Changing a nanobody against a START domain protein

The target is a START domain protein from Haloquadratum walsbyi: MTTNPAFEHTPDGRKIVVGRELSVGRDIAWNLLRNTQQWTEWGPSVRAVECNQQFIDIDTTGRVQTVGGLWLPFEITSCLSYRWHWRVMKLPATGHRVDQPSTGSPREGCRVIFELPILAAWYIPVCSRALDRIESILL

The starting nanobody, numbered sequentially rather than by an antibody scheme, is: QVQLVESGGGLVRTGGSLRLSCAASGSTSNLLGMKWYRQAPGLQREWIATIARRGLAHYASSVEGRFTGSRENEETVYLYLNNLEPEDTAVYYCEVEDKKTREFYWGQGTQVTVSS

The two are predicted to dock like this:
Amino acid sequence: MTTNPAFEHTPDGRKIVVGRELSVGRDIAWNLLRNTQQWTEWGPSVRAVECNQQFIDIDTTGRVQTVGGLWLPFEITSCLSYRWHWRVMKLPATGHRVDQPSTGSPREGCRVIFELPILAAWYIPVCSRALDRIESILL
Amino acid sequence: QVQLVESGGGLVRTGGSLRLSCAASGSTSNLLGMKWYRQAPGLQREWIATIARRGLAHYASSVEGRFTGSRENEETVYLYLNNLEPEDTAVYYCEVEDKKTREFYWGQGTQVTVSS
Repeated sequence: MTTNPAFEHTPDGRKIVVGRELSVGRDIAWNLLRNTQQWTEWGPSVRAVECNQQFIDIDTTGRVQTVGGLWLPFEITSCLSYRWHWRVMKLPATGHRVDQPSTGSPREGCRVIFELPILAAWYIPVCSRALDRIESILL
Repeated sequence: QVQLVESGGGLVRTGGSLRLSCAASGSTSNLLGMKWYRQAPGLQREWIATIARRGLAHYASSVEGRFTGSRENEETVYLYLNNLEPEDTAVYYCEVEDKKTREFYWGQGTQVTVSS
């Protein structure tokens, strides 16, 4: 499965979704995405993270450092059912989720998806790079 | 174009240990991490471990804490089976996906038998 942008309704509005089918279990991918200590490994826009919780949950707060060196505050606004969304500088940012695979068992496969605001289409290549990194970490 | 060969299976008593290996040959430059599956008689094949290209290992809950995977090099991984129980009796297979073609390759399997 390749990365193919599409439009979807989400709990946080209509979004561009960038996803990839991975042959790794759903829970394994989910734990990677929630682990703040790993964000710098797969997030091309994240240089560093300051957060008191290794694994995020609803209302987790912290700071992320951009590649330009600026520290920006974040807040996790949803984190359940294999989806999390956040605000950065109090602005809605990306959504992150792990869907069941299109075929086979969620123990063996999943579909990792980034959700972008409609006006953030320029960020699609960054999401594709993140998906490449996630695949490289987990497979 | 890719051949996988498992080895290291055998007969062992309950509580014993074995080391399985999986070696890839052929067109190996685009392979993702190697996975271990097992299939007991009359049951469906069950994923048990993945050893990523970078060496990070992931385990099914049924074997976590008892089995340990490691990567020897780009073509060879090991699976250490510790504290074996009769329920671990199965044919153990390795599997790999080519990230360029998205094709899957399987080994022939190696028999592990755990006697009580």

All structures and binding outcomes here are predicted, and none is measured.

Problem: The starting nanobody is the first baseline. Its CDR1 residue Leu32 rests against the target's Glu135 and Leu139. What is the predicted binding outcome of changing Leu32 to Lys?

Solution: A large reduction, with no reliable bound arrangement. A charged side chain probably makes a poor neighbour for the nonpolar Leu139, even with an acid nearby. Leu32 stays.

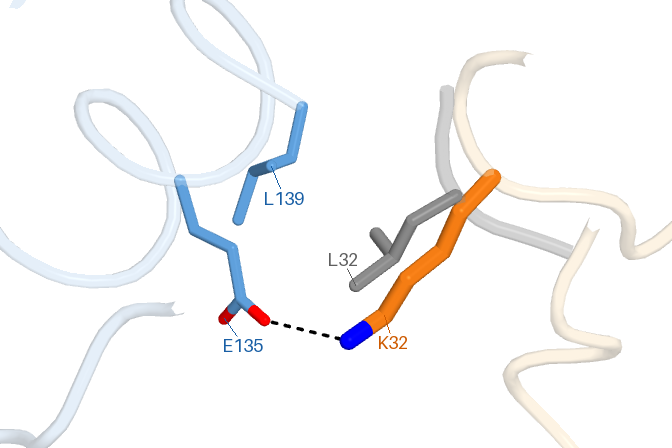
Leu32 to Lys, with the old side chain in gray, the new one in orange, and target residues Glu135 and Leu139 in blue. These views use one predicted model apiece and draw its polar contacts as dashes; only those that persist from model to model count as bonds in the text.

Problem: Gly33, also in CDR1, only grazes the target's Leu139. How would you describe the predicted impact of Gly33 to Asp on binding?

Solution: Strongly negative, most likely. The complex cannot be modelled with confidence, and the change is dropped. Glycine has no side chain, so this spot may lack room for one.

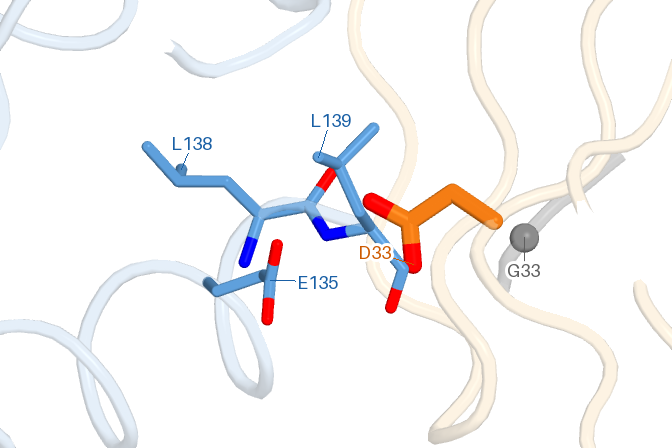
Gly33 to Asp, overlaid on the baseline's pose, with target residues Glu135, Leu138 and Leu139.

Problem: Glu97 in CDR3 hydrogen-bonds to Ser23 in a target loop. Would the Glu97 to Leu mutant be expected to bind better or worse than the baseline?

Solution: Far worse, and its placement on the target becomes uncertain. Leucine's side chain cannot hydrogen-bond, which probably leaves this polar site unsatisfied. Glu97 is kept.

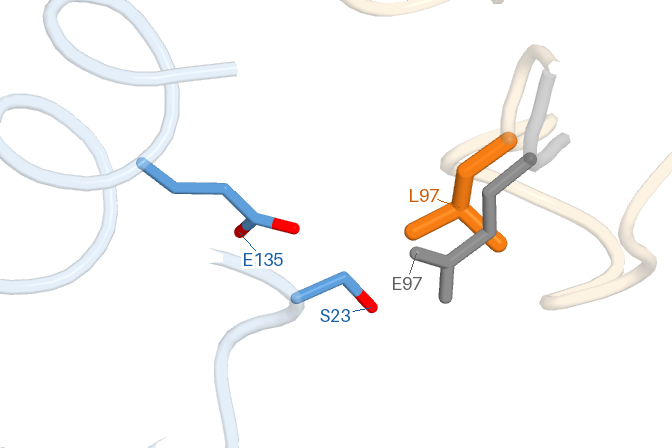
Glu97 to Leu, with target residues Ser23 and Glu135.

Problem: Phe104 in CDR3 lies against the target's Ser23. Is the Phe104 to Leu mutant predicted to be a poorer binder than the baseline?

Solution: No, a roughly equivalent one, so the baseline stands. Leu104 makes no lasting target contact, and the binder's Arg102 is no longer near the like-charged target Arg20. The ring's contact appears dispensable.

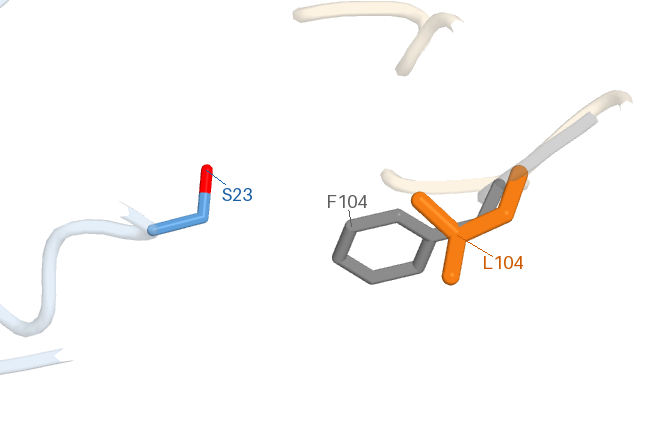
Phe104 to Leu, with target residue Ser23.

Problem: Arg54 in CDR2 leans on the target's helical Ser136 and hydrogen-bonds to it. What is the computed binding outcome of Arg54 to His?

Solution: A reduction, so Arg54 stays. Histidine only brushes Ser136, probably because it lacks arginine's reach. The binder's His58 also loses its hydrogen bond to the backbone of target Leu138.

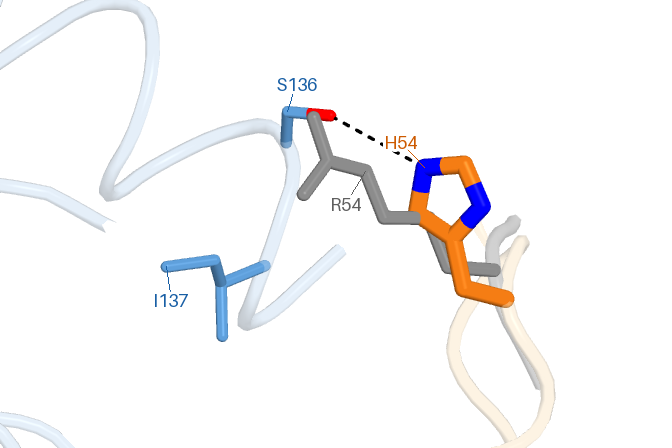
Arg54 to His, with target residues Ser136 and Ile137.

Problem: The binder's Phe104 still sits against target Ser23. How would you describe the modelled impact of Phe104 to Arg on binding?

Solution: Positive, most likely, and this mutant becomes the baseline. Arg104 has no persistent target contact. Binder Arg102 is again clear of target Arg20, but leucine achieves that without a gain, so the contacts do not explain the result.

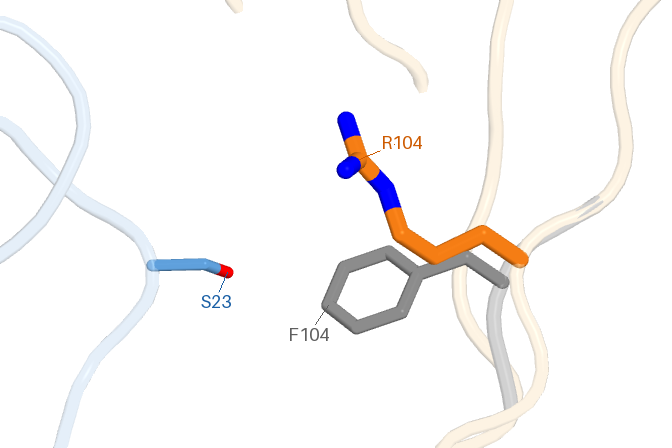
Phe104 to Arg, with target residue Ser23.

Problem: Arg102 in CDR3 forms a salt bridge with the target's Glu135. Would the Arg102 to Ser mutant be expected to bind better or worse than the new baseline?

Solution: Worse, so Arg102 remains. The short, neutral serine just reaches target Met1, while the binder's Lys99 pairs with Glu135. That substitute salt bridge apparently does not make up for the arginine.

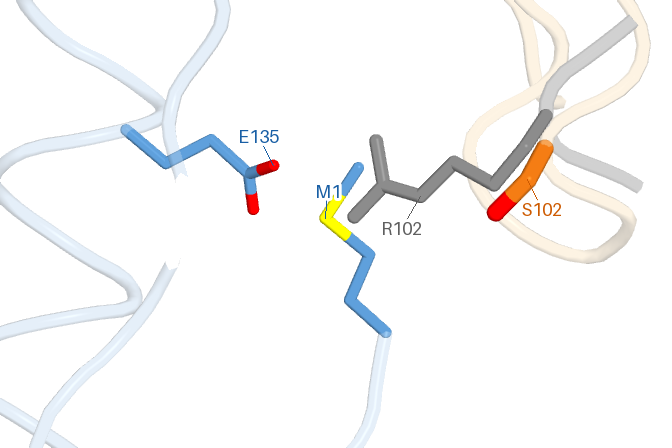
Arg102 to Ser, with target residues Met1 and Glu135.

Problem: The binder's Gly33 makes only glancing contact with target Leu139. Is the Gly33 to Tyr mutant predicted to be a poorer binder than the baseline?

Solution: Yes, a far poorer one, with no dependable pose. Side chains as different as aspartate and tyrosine both fare badly, suggesting tight space or a backbone shape that needs glycine. Gly33 is kept.

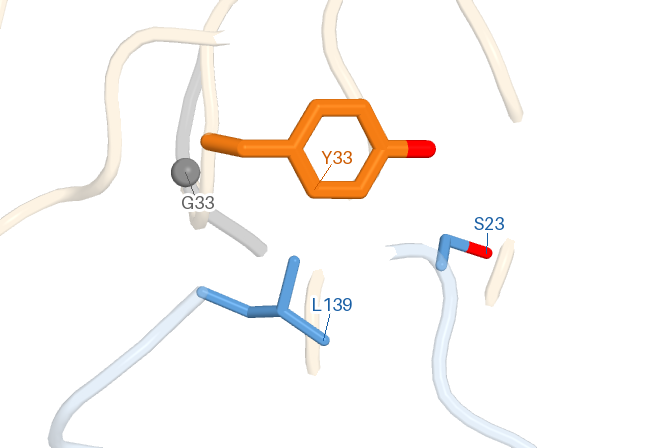
Gly33 to Tyr, with target residues Ser23 and Leu139.

Problem: Thr50 in CDR2 lightly contacts the target's Leu138 and Leu139. What is the predicted binding outcome of Thr50 to Val?

Solution: No meaningful shift, and the baseline is unchanged. The similarly shaped valine makes the same faint contacts, so threonine's hydroxyl seems to contribute little.

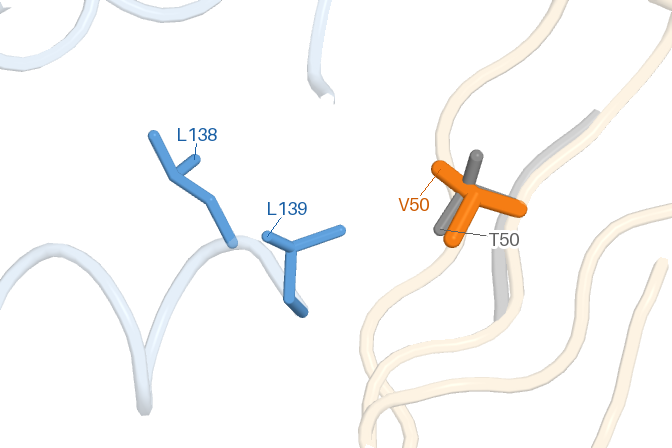
Thr50 to Val, with target residues Leu138 and Leu139.

Problem: Ala52 in CDR2 nestles against the target's Leu138 and Leu139. How would you describe the computed impact of Ala52 to Ser on binding?

Solution: Negative, most likely, so Ala52 stays. Serine keeps both contacts and adds a hydrogen bond to the backbone of target Ile137, but binder Arg54 stops packing against target Ser136. Burying a hydroxyl beside leucines may cost more than the bond returns.

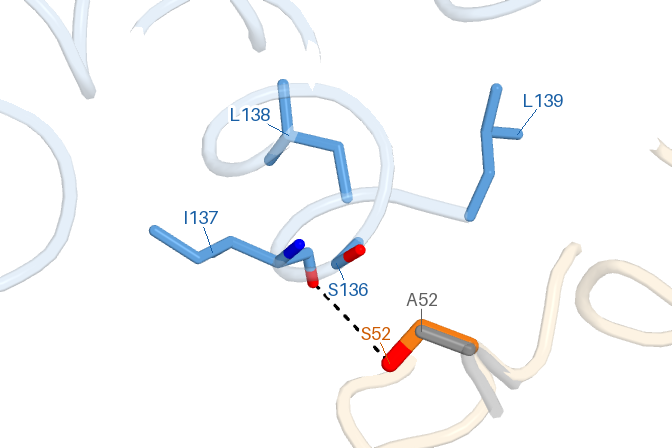
Ala52 to Ser, with target residues Ser136, Ile137, Leu138 and Leu139.

Problem: His58 in CDR2 lies against the target's Ile28 and Leu138. Would the His58 to Met mutant be expected to bind better or worse than the baseline?

Solution: Far worse, and no trustworthy complex emerges. Methionine is nonpolar like this patch, but its flexible chain probably cannot stand in for a flat ring with a polar group. The change is dropped.

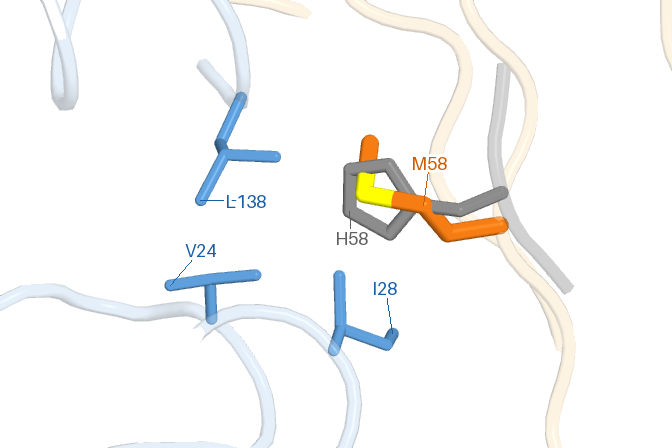
His58 to Met, with target residues Val24, Ile28 and Leu138.

Problem: The binder's His58 still contacts target Ile28 and Leu138. Is the His58 to Tyr mutant predicted to be a poorer binder than the baseline?

Solution: No, a better one, and it becomes the baseline. Tyr58 keeps both contacts and hydrogen-bonds to the Leu138 backbone. A ring with a polar tip seems to suit this patch, even though binder Leu32 and Arg54 lose their packing against target Glu135 and Ile137, respectively.

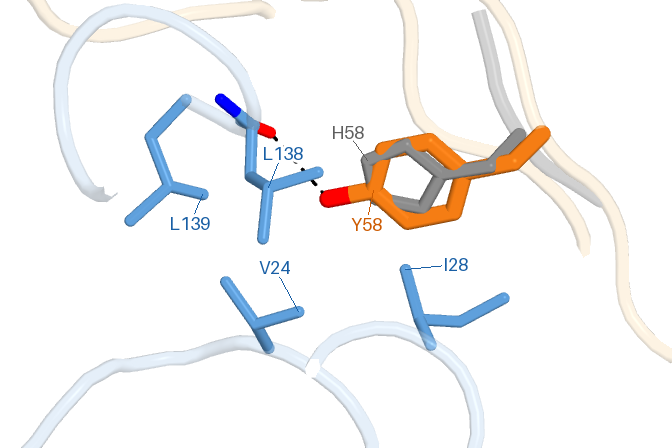
His58 to Tyr, with target residues Val24, Ile28, Leu138 and Leu139.

Problem: In this baseline, the binder's Ala52 rests on target Leu139. What is the modelled binding outcome of Ala52 to Leu?

Solution: A large reduction, with no convincing docked structure. Leucine matches the nonpolar surface but is probably too bulky for a space that holds a methyl group. Ala52 remains.

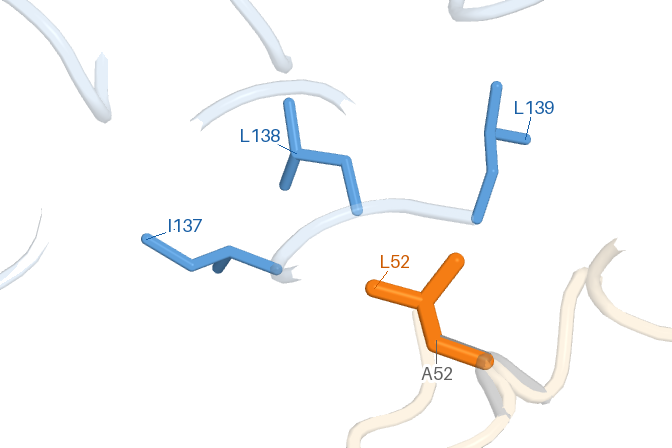
Ala52 to Leu, overlaid on the baseline's pose, with target residues Ile137, Leu138 and Leu139.

Problem: The binder's Leu32 now packs only against target Leu139. How would you describe the predicted impact of Leu32 to Tyr on binding?

Solution: Positive, most likely, and the change joins the baseline. Tyr32 lies against both Leu139 and target Glu135, and hydrogen-bonds to the latter. Its ring plausibly preserves the nonpolar contact while its hydroxyl gives the acid a partner.

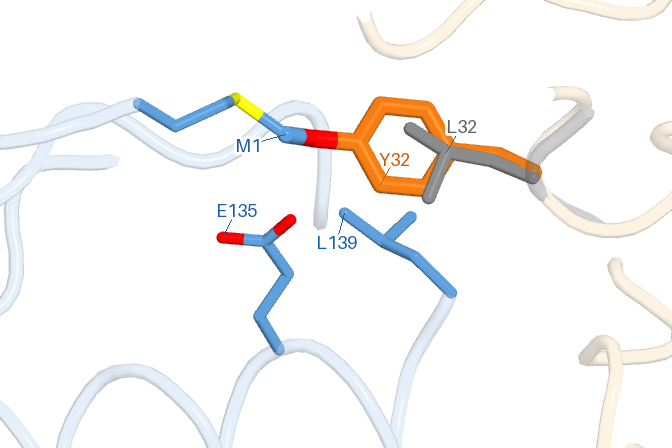
Leu32 to Tyr, with target residues Met1, Glu135 and Leu139.

Problem: With both new tyrosines in place, the binder's Ala52 contacts target Leu138 and Leu139. Would the Ala52 to Ser mutant be expected to bind better or worse than this baseline?

Solution: Worse again, so Ala52 stays. Serine keeps its packing and bonds to the backbone of target Ile137. Binder Arg53 gains packing with Leu139, and binder Arg54 gains packing with Ile137 and a hydrogen bond to the target's Ser136 backbone, while binder Leu56 loses its contact with Ile137. The added contacts may still not repay the burial of a hydroxyl.

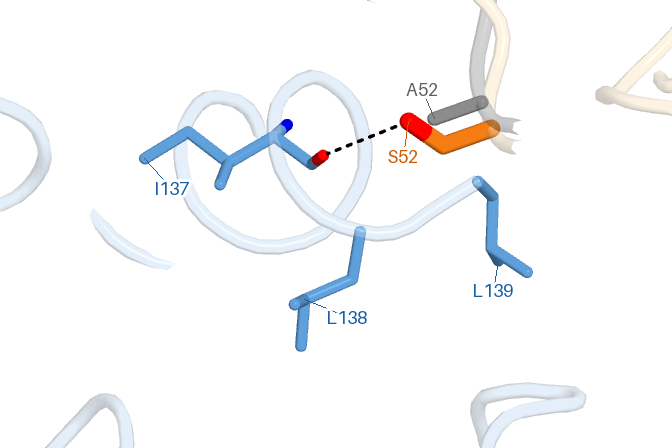
Ala52 to Ser, with target residues Ile137, Leu138 and Leu139.

Problem: The binder's Tyr32 rests against target Glu135 and Leu139 and hydrogen-bonds to Glu135. Is the Tyr32 to Met mutant predicted to be a poorer binder than the baseline?

Solution: Yes, a poorer one, so Tyr32 is kept. Methionine touches both residues but loses the hydrogen bond, suggesting that packing alone is worth less here. Elsewhere, a hydrogen bond to target Ser23 passes from binder Glu97 to binder Lys35.

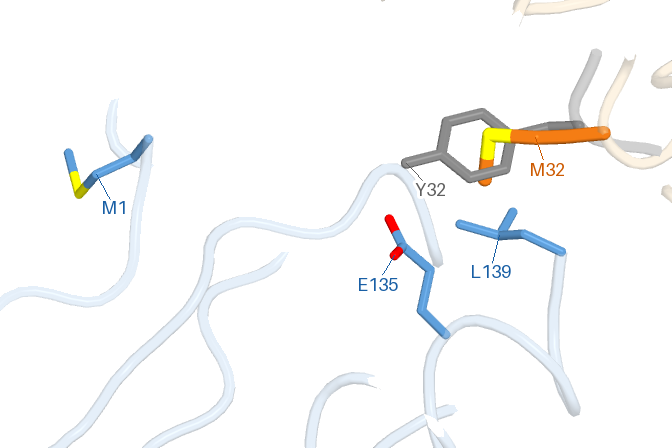
Tyr32 to Met, with target residues Met1, Glu135 and Leu139.

The best design combines Phe104 to Arg, His58 to Tyr and Leu32 to Tyr, and is predicted to bind far better than the start, with a confidently modelled interface: QVQLVESGGGLVRTGGSLRLSCAASGSTSNLYGMKWYRQAPGLQREWIATIARRGLAYYASSVEGRFTGSRENEETVYLYLNNLEPEDTAVYYCEVEDKKTRERYWGQGTQVTVSS

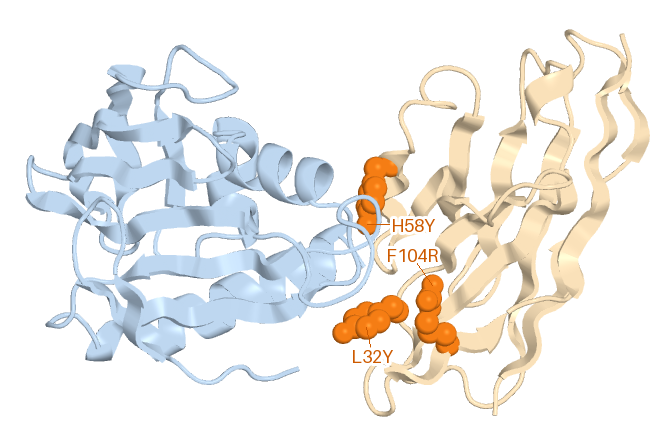
The final complex, with the target in pale blue, the binder in pale orange and the side chains that differ from the start as orange spheres.

The predictions favor a binder that covers the target's Glu135 to Leu139 stretch and the neighbouring Ser23, Val24 and Ile28. Binder positions 32 and 58 do best with tyrosine, which combines ring packing with a hydrogen bond, to Glu135 and the Leu138 backbone respectively. Ser23 is served by the binder's polar Glu97 and Lys35, and Leu139 by a backbone hydrogen bond with binder Arg53. Arginine is preferred at binder positions 54, 102 and 104, although the last two show no steady target contact in the final model.

The predictions also favor keeping the binder's Gly33 and Ala52 small, while position 50 accepts threonine or valine. They argue against bulk or a hydroxyl at 52, lysine at 32, leucine at 97, and methionine in place of either tyrosine.